Mutating a nanobody against a thioredoxin family protein

The target was a thioredoxin family protein from Bacillaceae, possibly a single domain of a longer chain.

Target sequence: MEPLLVHSLDELETFLASHETKAIYISQENCSVCHALWPQVHPLFEQASIPLAKVDATQVKEIAGKFLVFTVPTIIVLKGDREEIRESRFIQVAKLAEDLRRLSK

Starting nanobody: QVQLVETGGGLVQPGGSLKLSCAASGSSFSEYNMGWYRQAPGKQRELVATMYRNGESGSEDSVKGRFTISRDNAKNTVYLQMNSLKPEDTAVYYCNAQRGLLDLNSYWGQGTQVTVSS

Modelled complex:
Amino acid sequence: MEPLLVHSLDELETFLASHETKAIYISQENCSVCHALWPQVHPLFEQASIPLAKVDATQVKEIAGKFLVFTVPTIIVLKGDREEIRESRFIQVAKLAEDLRRLSK
Amino acid sequence: QVQLVETGGGLVQPGGSLKLSCAASGSSFSEYNMGWYRQAPGKQRELVATMYRNGESGSEDSVKGRFTISRDNAKNTVYLQMNSLKPEDTAVYYCNAQRGLLDLNSYWGQGTQVTVSS
């Protein structure tokens, strides 16, 4: 299952409205930590059957103001219209995996 | 519905301090990410600091180390402690409550003026 690559705010809004439980991974072009972390995070969401969109903050320029994001990488998981998980920068993959298992119950 | 009321603005000299308050009524702010935004004359409103519902906080780089966001659960109030104020911090400061990232249930206060001038 491949993640949705988001190129605009409209695409992101459509994705968020289309799913009950969903996640976004906020990255940017010049973030080597973001690119290194992605292959560790993506499989967790596949295993949990949670739709994941990858957002490039460089391409979606209003991301900070609309999404309360100050740093990358940031992972946000929503259930309905409620934010359930937010992890930033030095993301602990094992903790994220555990939190996703708890949320999926 | 949530209503938000900002207080604590005023005139202060450069290097001074102010503490802004945002009191929430109607719903517990524990359901919301609480944000402080500011708008200087002729500029767009910009995000300054956030108290996330999970208890963590974030802030814009230009205010890191100077501004601290905090909360009082008993009063449903979030605070912005502003230290080492500079003339470029002059703006109307707005409190915002958001339940989700693109949540149409985003609520705003009326704003409080902060003026930093000698």

The site comprised a helical stretch of the target (A64 to F67), the loop after it (L68 to T71), and the strands and loops from L78 to R89. Residues are numbered sequentially along each chain, without an antibody numbering scheme.

All structures and binding effects here were predicted by computer, and none is an experimental finding. Each variant was made from the best design so far, called the current lead, and compared with it. The starting nanobody, which the model could not place reliably on the target, was the first to hold that role.

1. R53->Y in CDR2 with G100->Q in CDR3 was predicted to reduce affinity for the target. The pair replaced a positive charge with an aromatic ring and gave a flexible position a side chain. Neither version had a trustworthy pose, so contacts could not explain the decline.

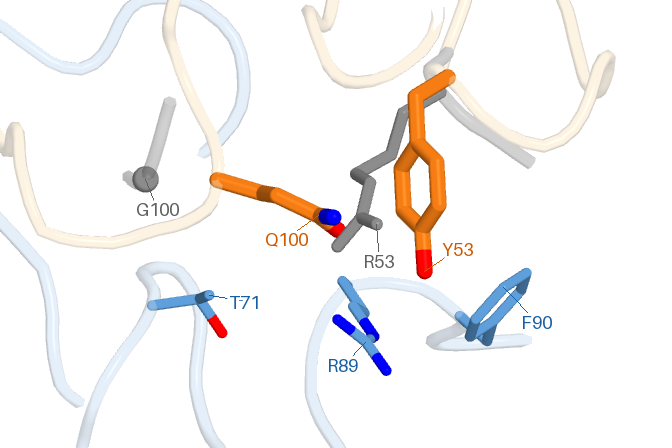
R53->Y and G100->Q near target T71, R89 and F90, with the old binder laid onto the new pose and, as in all close-ups, old side chains gray, new ones orange and target residues blue. Each close-up shows one of several predicted models, with close polar atoms joined by dashes; the text counts only contacts that most of the models share.

2. In this model, R53->D with L102->E in CDR3 appeared to leave the nanobody worse at binding. Both mutations added negative charge, but the binding position was still uncertain and no particular repulsion could be blamed. The starting sequence remained the current lead.

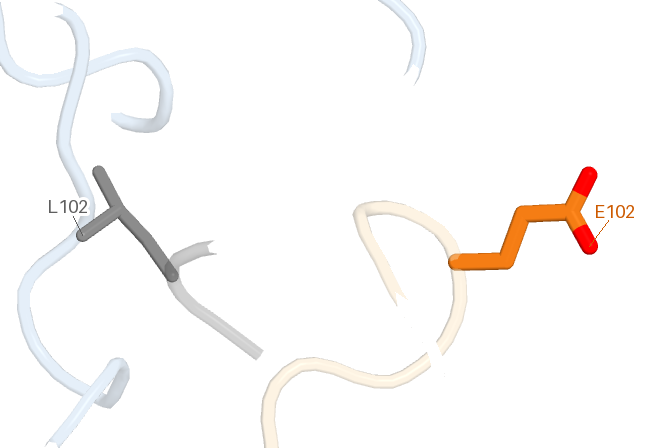
L102->E, with the old binder laid onto the new pose and no target residue near enough to draw.

3. When the nanobody carried R53->K and the CDR3 mutation L104->R, its predicted affinity rose sharply. A well-defined pose emerged, in which K53 hydrogen-bonded to the backbone of target E83 and R104 formed a salt bridge with target D81. Positive side chains plausibly suited this acidic stretch, though their separate contributions were unknown. Both were carried forward.

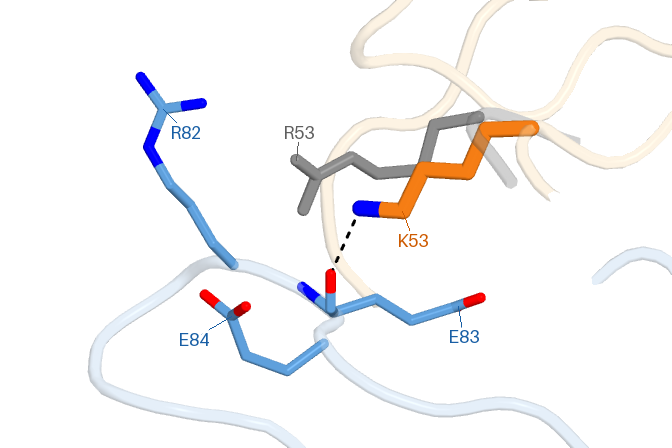
R53->K beside target R82, E83 and E84.

4. The modelled affinity of the CDR3 variant R99->E, R104->P and N105->H was far lower than that of the current lead. R99 had rested against target R82 despite their like charges, sharing a backbone hydrogen bond with target E83, while R104 and N105 had engaged target D81. No reliable pose survived. Proline could not supply the salt bridge and may also have distorted the loop.

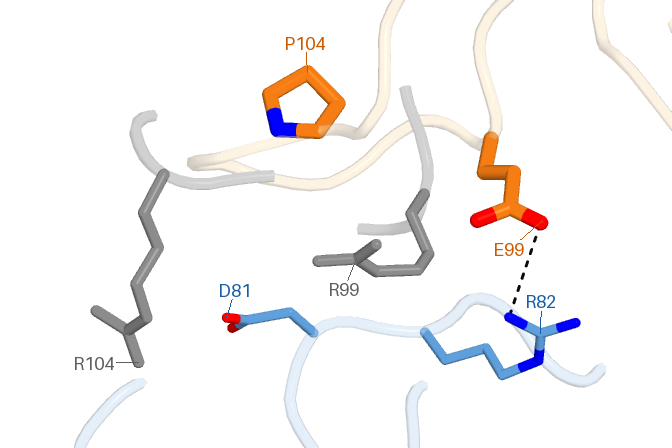
R99->E and R104->P near target D81 and R82.

5. K53->R with R99->H yielded a much looser binder in the prediction. The K53 hydrogen bond and the R99 contacts with target R82 and E83 gave way to an uncertain pose. Although arginine preserved the charge at 53, its bulkier tip may have fitted differently; the change at 99 could equally have been responsible.

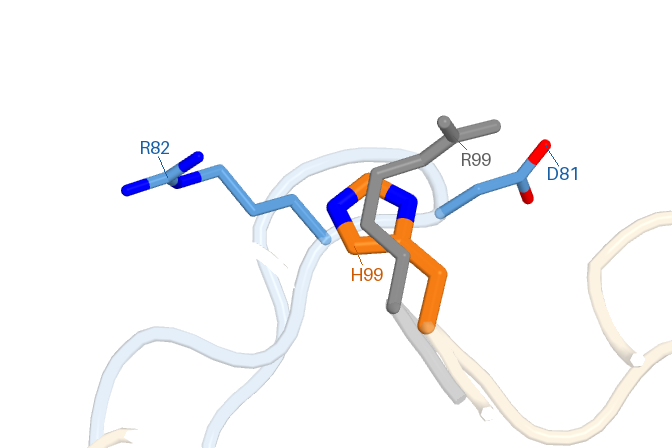
R99->H near target D81 and R82.

6. In silico, affinity declined steeply with N33->Y in CDR1 and T50->S in CDR2. Both original residues had packed against target L68, and N33 had also hydrogen-bonded to target E83. The model could no longer settle on a pose. Tyrosine may have been too large for this spot, while serine lacked the methyl group that threonine offers a nonpolar neighbor.

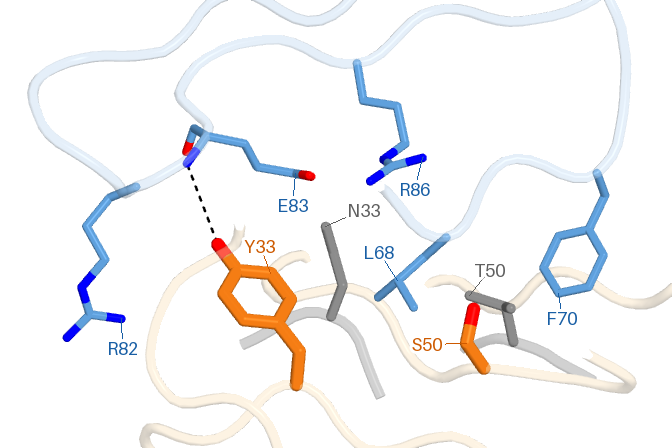
N33->Y and T50->S with target L68, F70, R82, E83 and R86.

7. E31->D in CDR1 with S106->Q in CDR3 was predicted to enhance affinity over the current lead. E31 had only grazed target R82, whereas the shorter aspartate formed a salt bridge with it. Q106 lightly brushed target K66 and F67, where serine had made no lasting contact. The salt bridge was the more obvious explanation, though it was not tested alone, and both mutations were kept.

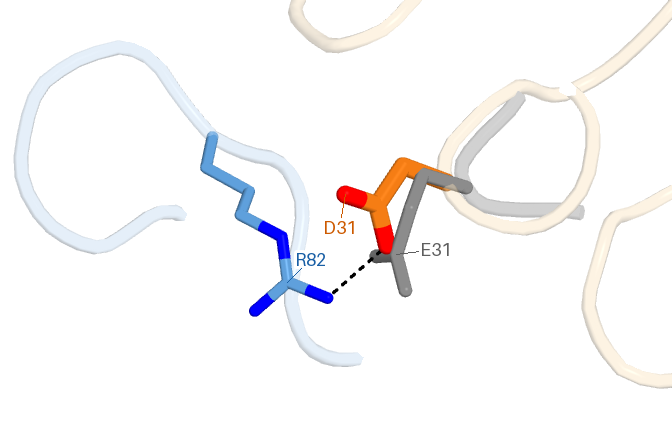
E31->D beside target R82.

8. In the model, L101->T and N105->Y in CDR3 left the nanobody much worse at binding. L101 had nestled among target L16, I24, F67, I76 and L78, and the smaller, more polar threonine reached only F67 and L78. Y105 packed on target D81, as asparagine had. Binder Y37, T50 and Q98 also lost contacts with target G65, F70 and K66, respectively, so hydrophobic packing seemingly shrank without enough compensation. The variant was set aside.

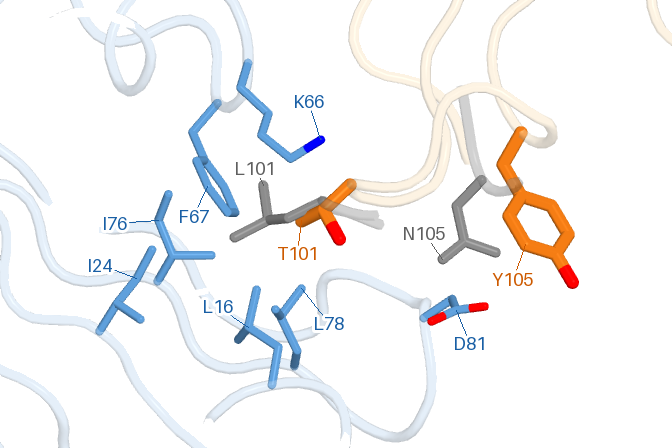
L101->T and N105->Y with target L16, I24, F67, I76, L78 and D81.

9. With Y52->D in CDR2 and Q98->K and L101->T in CDR3, predicted affinity rose. D52 stayed against target R86, a suitable neighbor for an acid, but gave up tyrosine's hydrogen bond to the target L68 backbone. K98 hydrogen-bonded to the backbone of target G65 instead of K66, and binder N33 gained contact with target R86, while K53 lost its bond to target E83. T101 again shed hydrophobic contacts, but this time it hydrogen-bonded to the target D81 backbone, suggesting that its value depended on the accompanying mutations. This variant became the current lead.

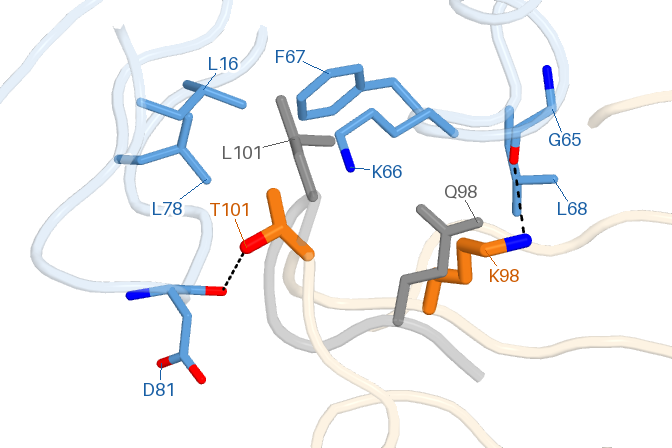
L101->T and Q98->K with target G65, K66, F67, L68, L78 and D81.

10. The computed affinity of the variant with S57->N in CDR2 and R104->L was about the same as that of the current lead. A hydrogen bond from the S57 backbone to target T71 faded to a glancing contact, and the R104 salt bridge disappeared. Binder T101 and L102 formed new hydrogen bonds to target D81, which may have compensated. The salt bridge thus seemed dispensable here, but neither mutation was adopted.

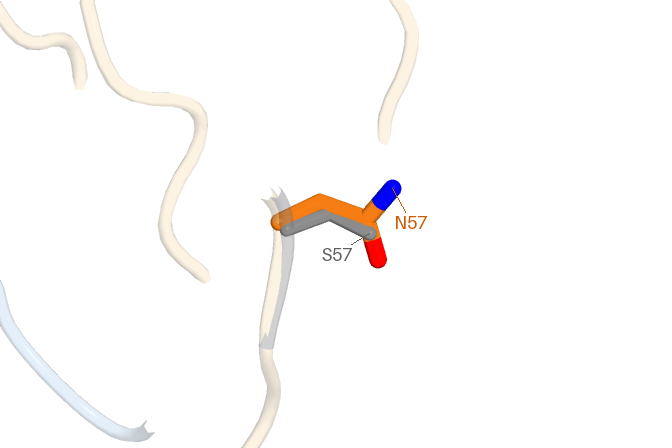
S57->N, with no target residue close enough to be shown.

11. N54->S in CDR2 with R99->Y gave a looser binder in the model. Tyrosine removed the like-charge pairing with target R82 while keeping both the packing and the backbone bond to target E83. The shorter S54, however, lost asparagine's hydrogen bond to the target R86 backbone. That loss may have outweighed the charge relief and a new bond between binder D52 and target S88.

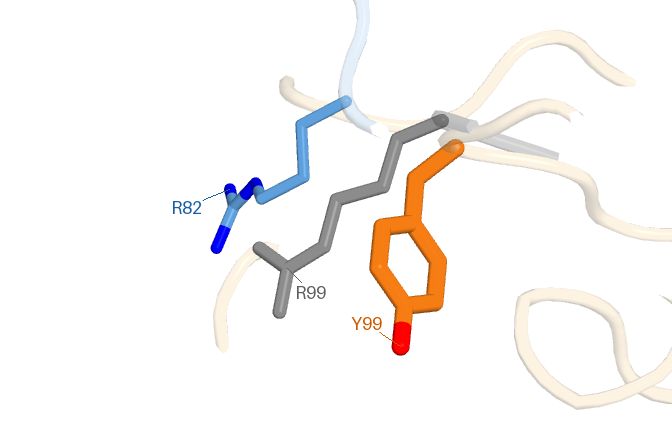
R99->Y beside target R82.

12. In silico, affinity improved over the current lead with L102->T and N105->Y. Threonine kept leucine's packing on target D81 and added a hydrogen bond, as a hydroxyl beside a carboxylate can. Y105 traded asparagine's hydrogen bonds to D81 for packing across target D81 and R82. Binder T101 regained contact with target L78, although D31 lost its salt bridge. Both mutations were carried forward, including the tyrosine that had been part of a steep decline in variant 8.

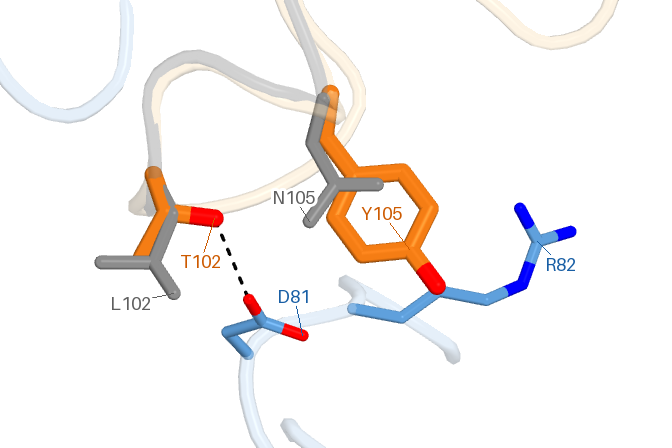
N105->Y and L102->T with target D81 and R82.

13. N33->R with G58->F in CDR2 was predicted to reduce affinity greatly. N33 had packed against target L68 and R86 and hydrogen-bonded to target E83 and R86, while G58 had skimmed target F70. The variant had no dependable pose. Both replacements were far bulkier and may have crowded the interface, and arginine risked repulsion from target R86.

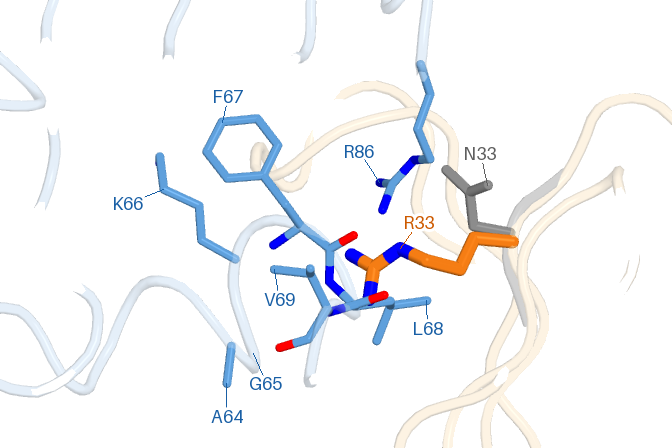
N33->R near target L68, V69 and R86, with the variant laid onto the earlier design's pose.

14. In this model, T50->K, K53->T and R99->N appeared to leave the nanobody far worse at binding. The pose became uncertain. T50 had lain against target L68 and F70, a nonpolar surface poorly suited to a charged lysine. K53 had by then been only lightly engaged, but R99 had contacted target R82 and E83, so the cause could not be narrowed to one position.

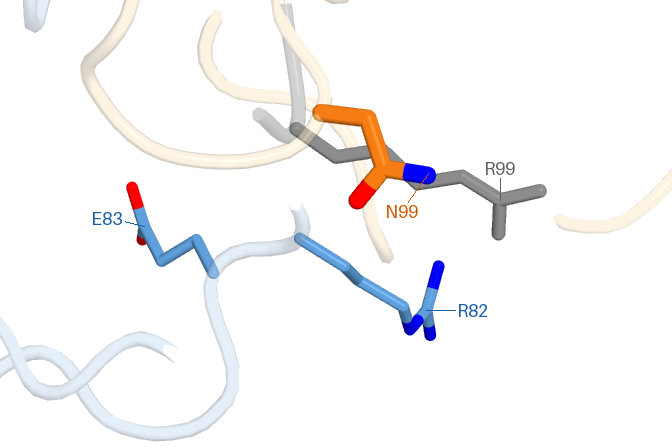
R99->N near target R82 and E83, with the variant superposed on the earlier design's pose.

15. When the nanobody carried T50->E, G100->R and T102->I, its expected affinity fell sharply. With no reliable pose, the reasons could only be inferred. Glutamate put a charge where T50 had met target L68 and F70, arginine needed room where G100 had passed close to target D81, R82 and E83, and isoleucine lacked the hydroxyl of T102 for bonding to target D81.

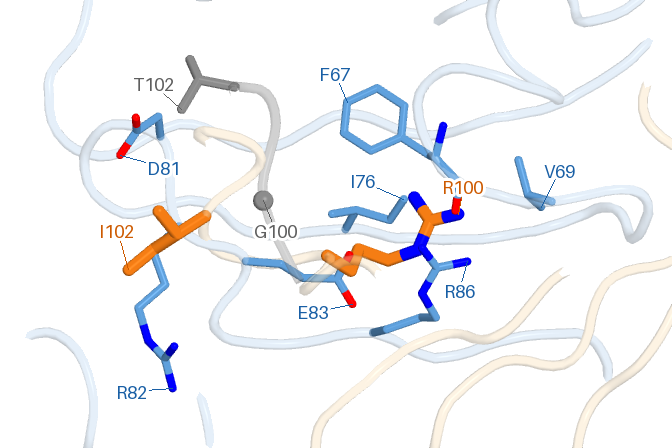
T102->I and G100->R near target D81, R82 and E83, with the variant laid onto the earlier design's pose.

16. The modelled affinity of the CDR2 variant D52->Y and E56->V was much lower than that of the current lead. The restored tyrosine made more contacts than aspartate, reaching target L68, R86 and S88. Valine, however, gave up the E56 salt bridge with target R89 and most of the nearby packing, while binder N33 and N54 lost hydrogen bonds to target R86. Extra contacts at one position apparently did not repay the losses around it.

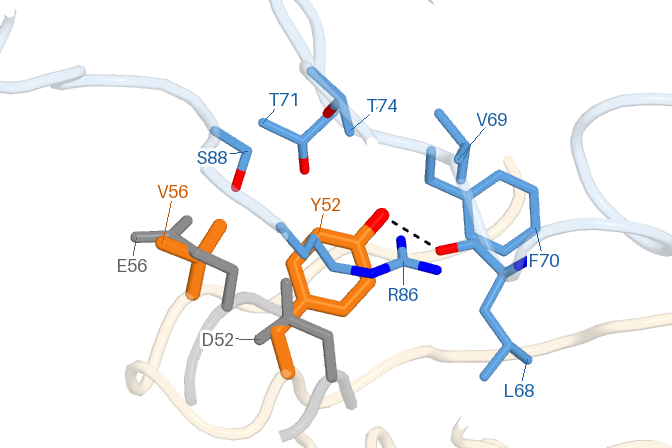
D52->Y and E56->V with target L68, F70, R86 and S88.

17. G58->F with Y105->S yielded a far looser binder in the prediction. Serine was probably too small to cover target D81 and R82 as the tyrosine ring had. As in variant 13, phenylalanine at 58 coincided with an unresolved pose, hinting that there was little room beside target F70.

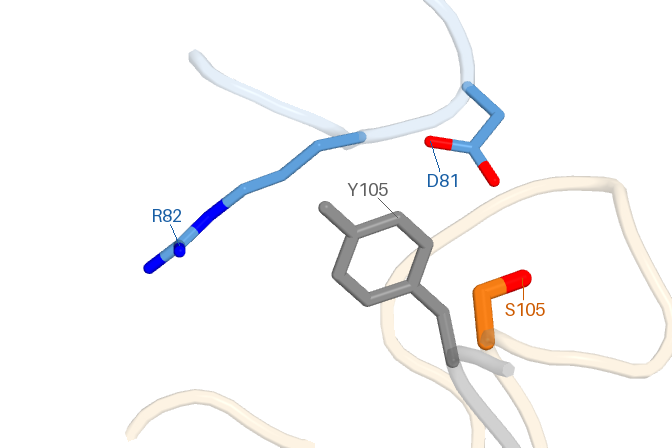
Y105->S near target D81 and R82.

18. In silico, affinity declined relative to the current lead with K98->Q and R104->L. Glutamine reproduced lysine's contacts with target G65 and L68, but leucine lost the salt bridge to target D81. Unlike in variant 10, no new bonds to that aspartate appeared, and binder T102 lost its own, while N33 slipped off target L68. Weaker anchoring at target D81 was a plausible cause.

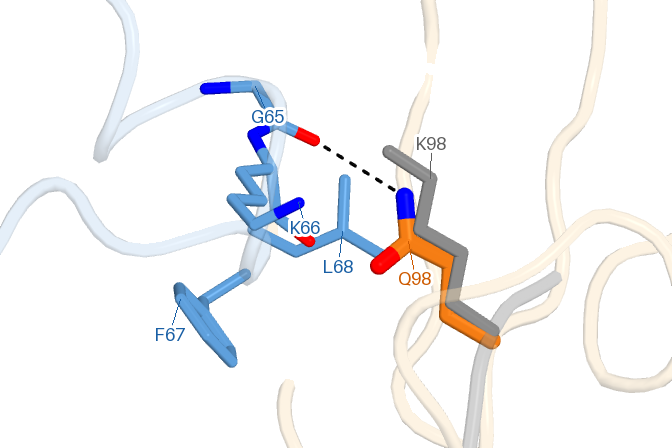
K98->Q with target G65, K66, F67 and L68.

19. G100->L, R104->L and Y105->F were together predicted to reduce affinity greatly. L100 gained packing on target R82, but neither L104 nor F105 held a stable target contact. Hydrogen bonds from binder N33, Y37 and R99 to target R86, G65 and E83, respectively, also vanished. A more hydrophobic CDR3 seemed poorly matched to this charged stretch, and the current lead stood.

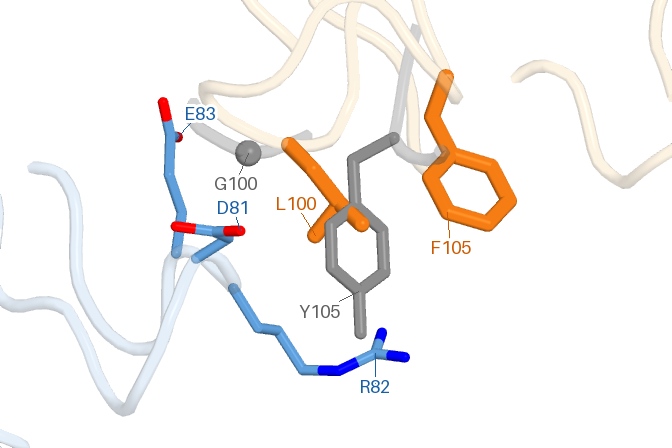
G100->L and Y105->F with target D81, R82 and E83.

Variant 12 was the best design overall, with a confidently modelled interface and far better predicted binding than the start. It carried E31->D, Y52->D, R53->K, Q98->K, L101->T, L102->T, L104->R, N105->Y and S106->Q.

Final nanobody: QVQLVETGGGLVQPGGSLKLSCAASGSSFSDYNMGWYRQAPGKQRELVATMDKNGESGSEDSVKGRFTISRDNAKNTVYLQMNSLKPEDTAVYYCNAKRGTTDRYQYWGQGTQVTVSS

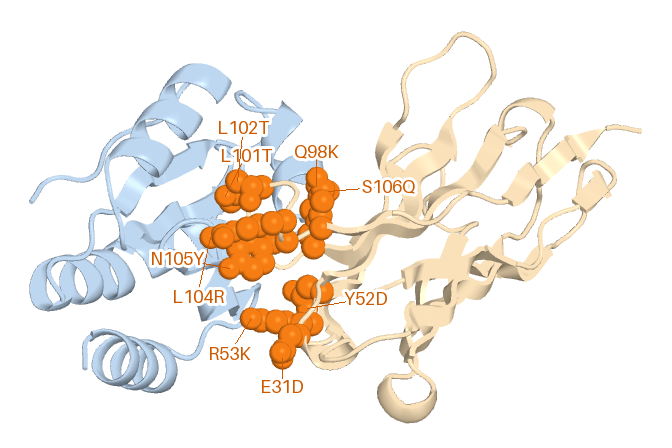
The whole final complex, with the target pale blue, the binder pale orange and side chains that differ from the start as orange spheres.

Because mutations always came in groups, the preferences at single positions remained inferences. Along target D81 to E83, the predictions favored a polar CDR3: threonines at 101 and 102 for hydrogen bonding to D81, arginine at 104 for a salt bridge, and tyrosine at 105 for packing. Binder R99 bonded to target E83 through its backbone, and no variant replacing it did better, despite the like charge of target R82.

Around target L68 and F70, the predictions favored close packing by compact, uncharged N33 and T50, supported by framework Y37, L47 and E60. Binder Y37 and K98 also hydrogen-bonded to the target G65 backbone. Toward target R86 and R89, the favored side chains were polar or acidic, with N33, D52 and N54 at R86 and E56 pairing with R89.

The changes to avoid, by these predictions, were bulk at binder positions 33, 58 and 100, a charge at 50, and giving up the polar contacts of N54 and E56. Removing the salt bridge to target D81 was tolerated only in the variant where other hydrogen bonds to that aspartate appeared.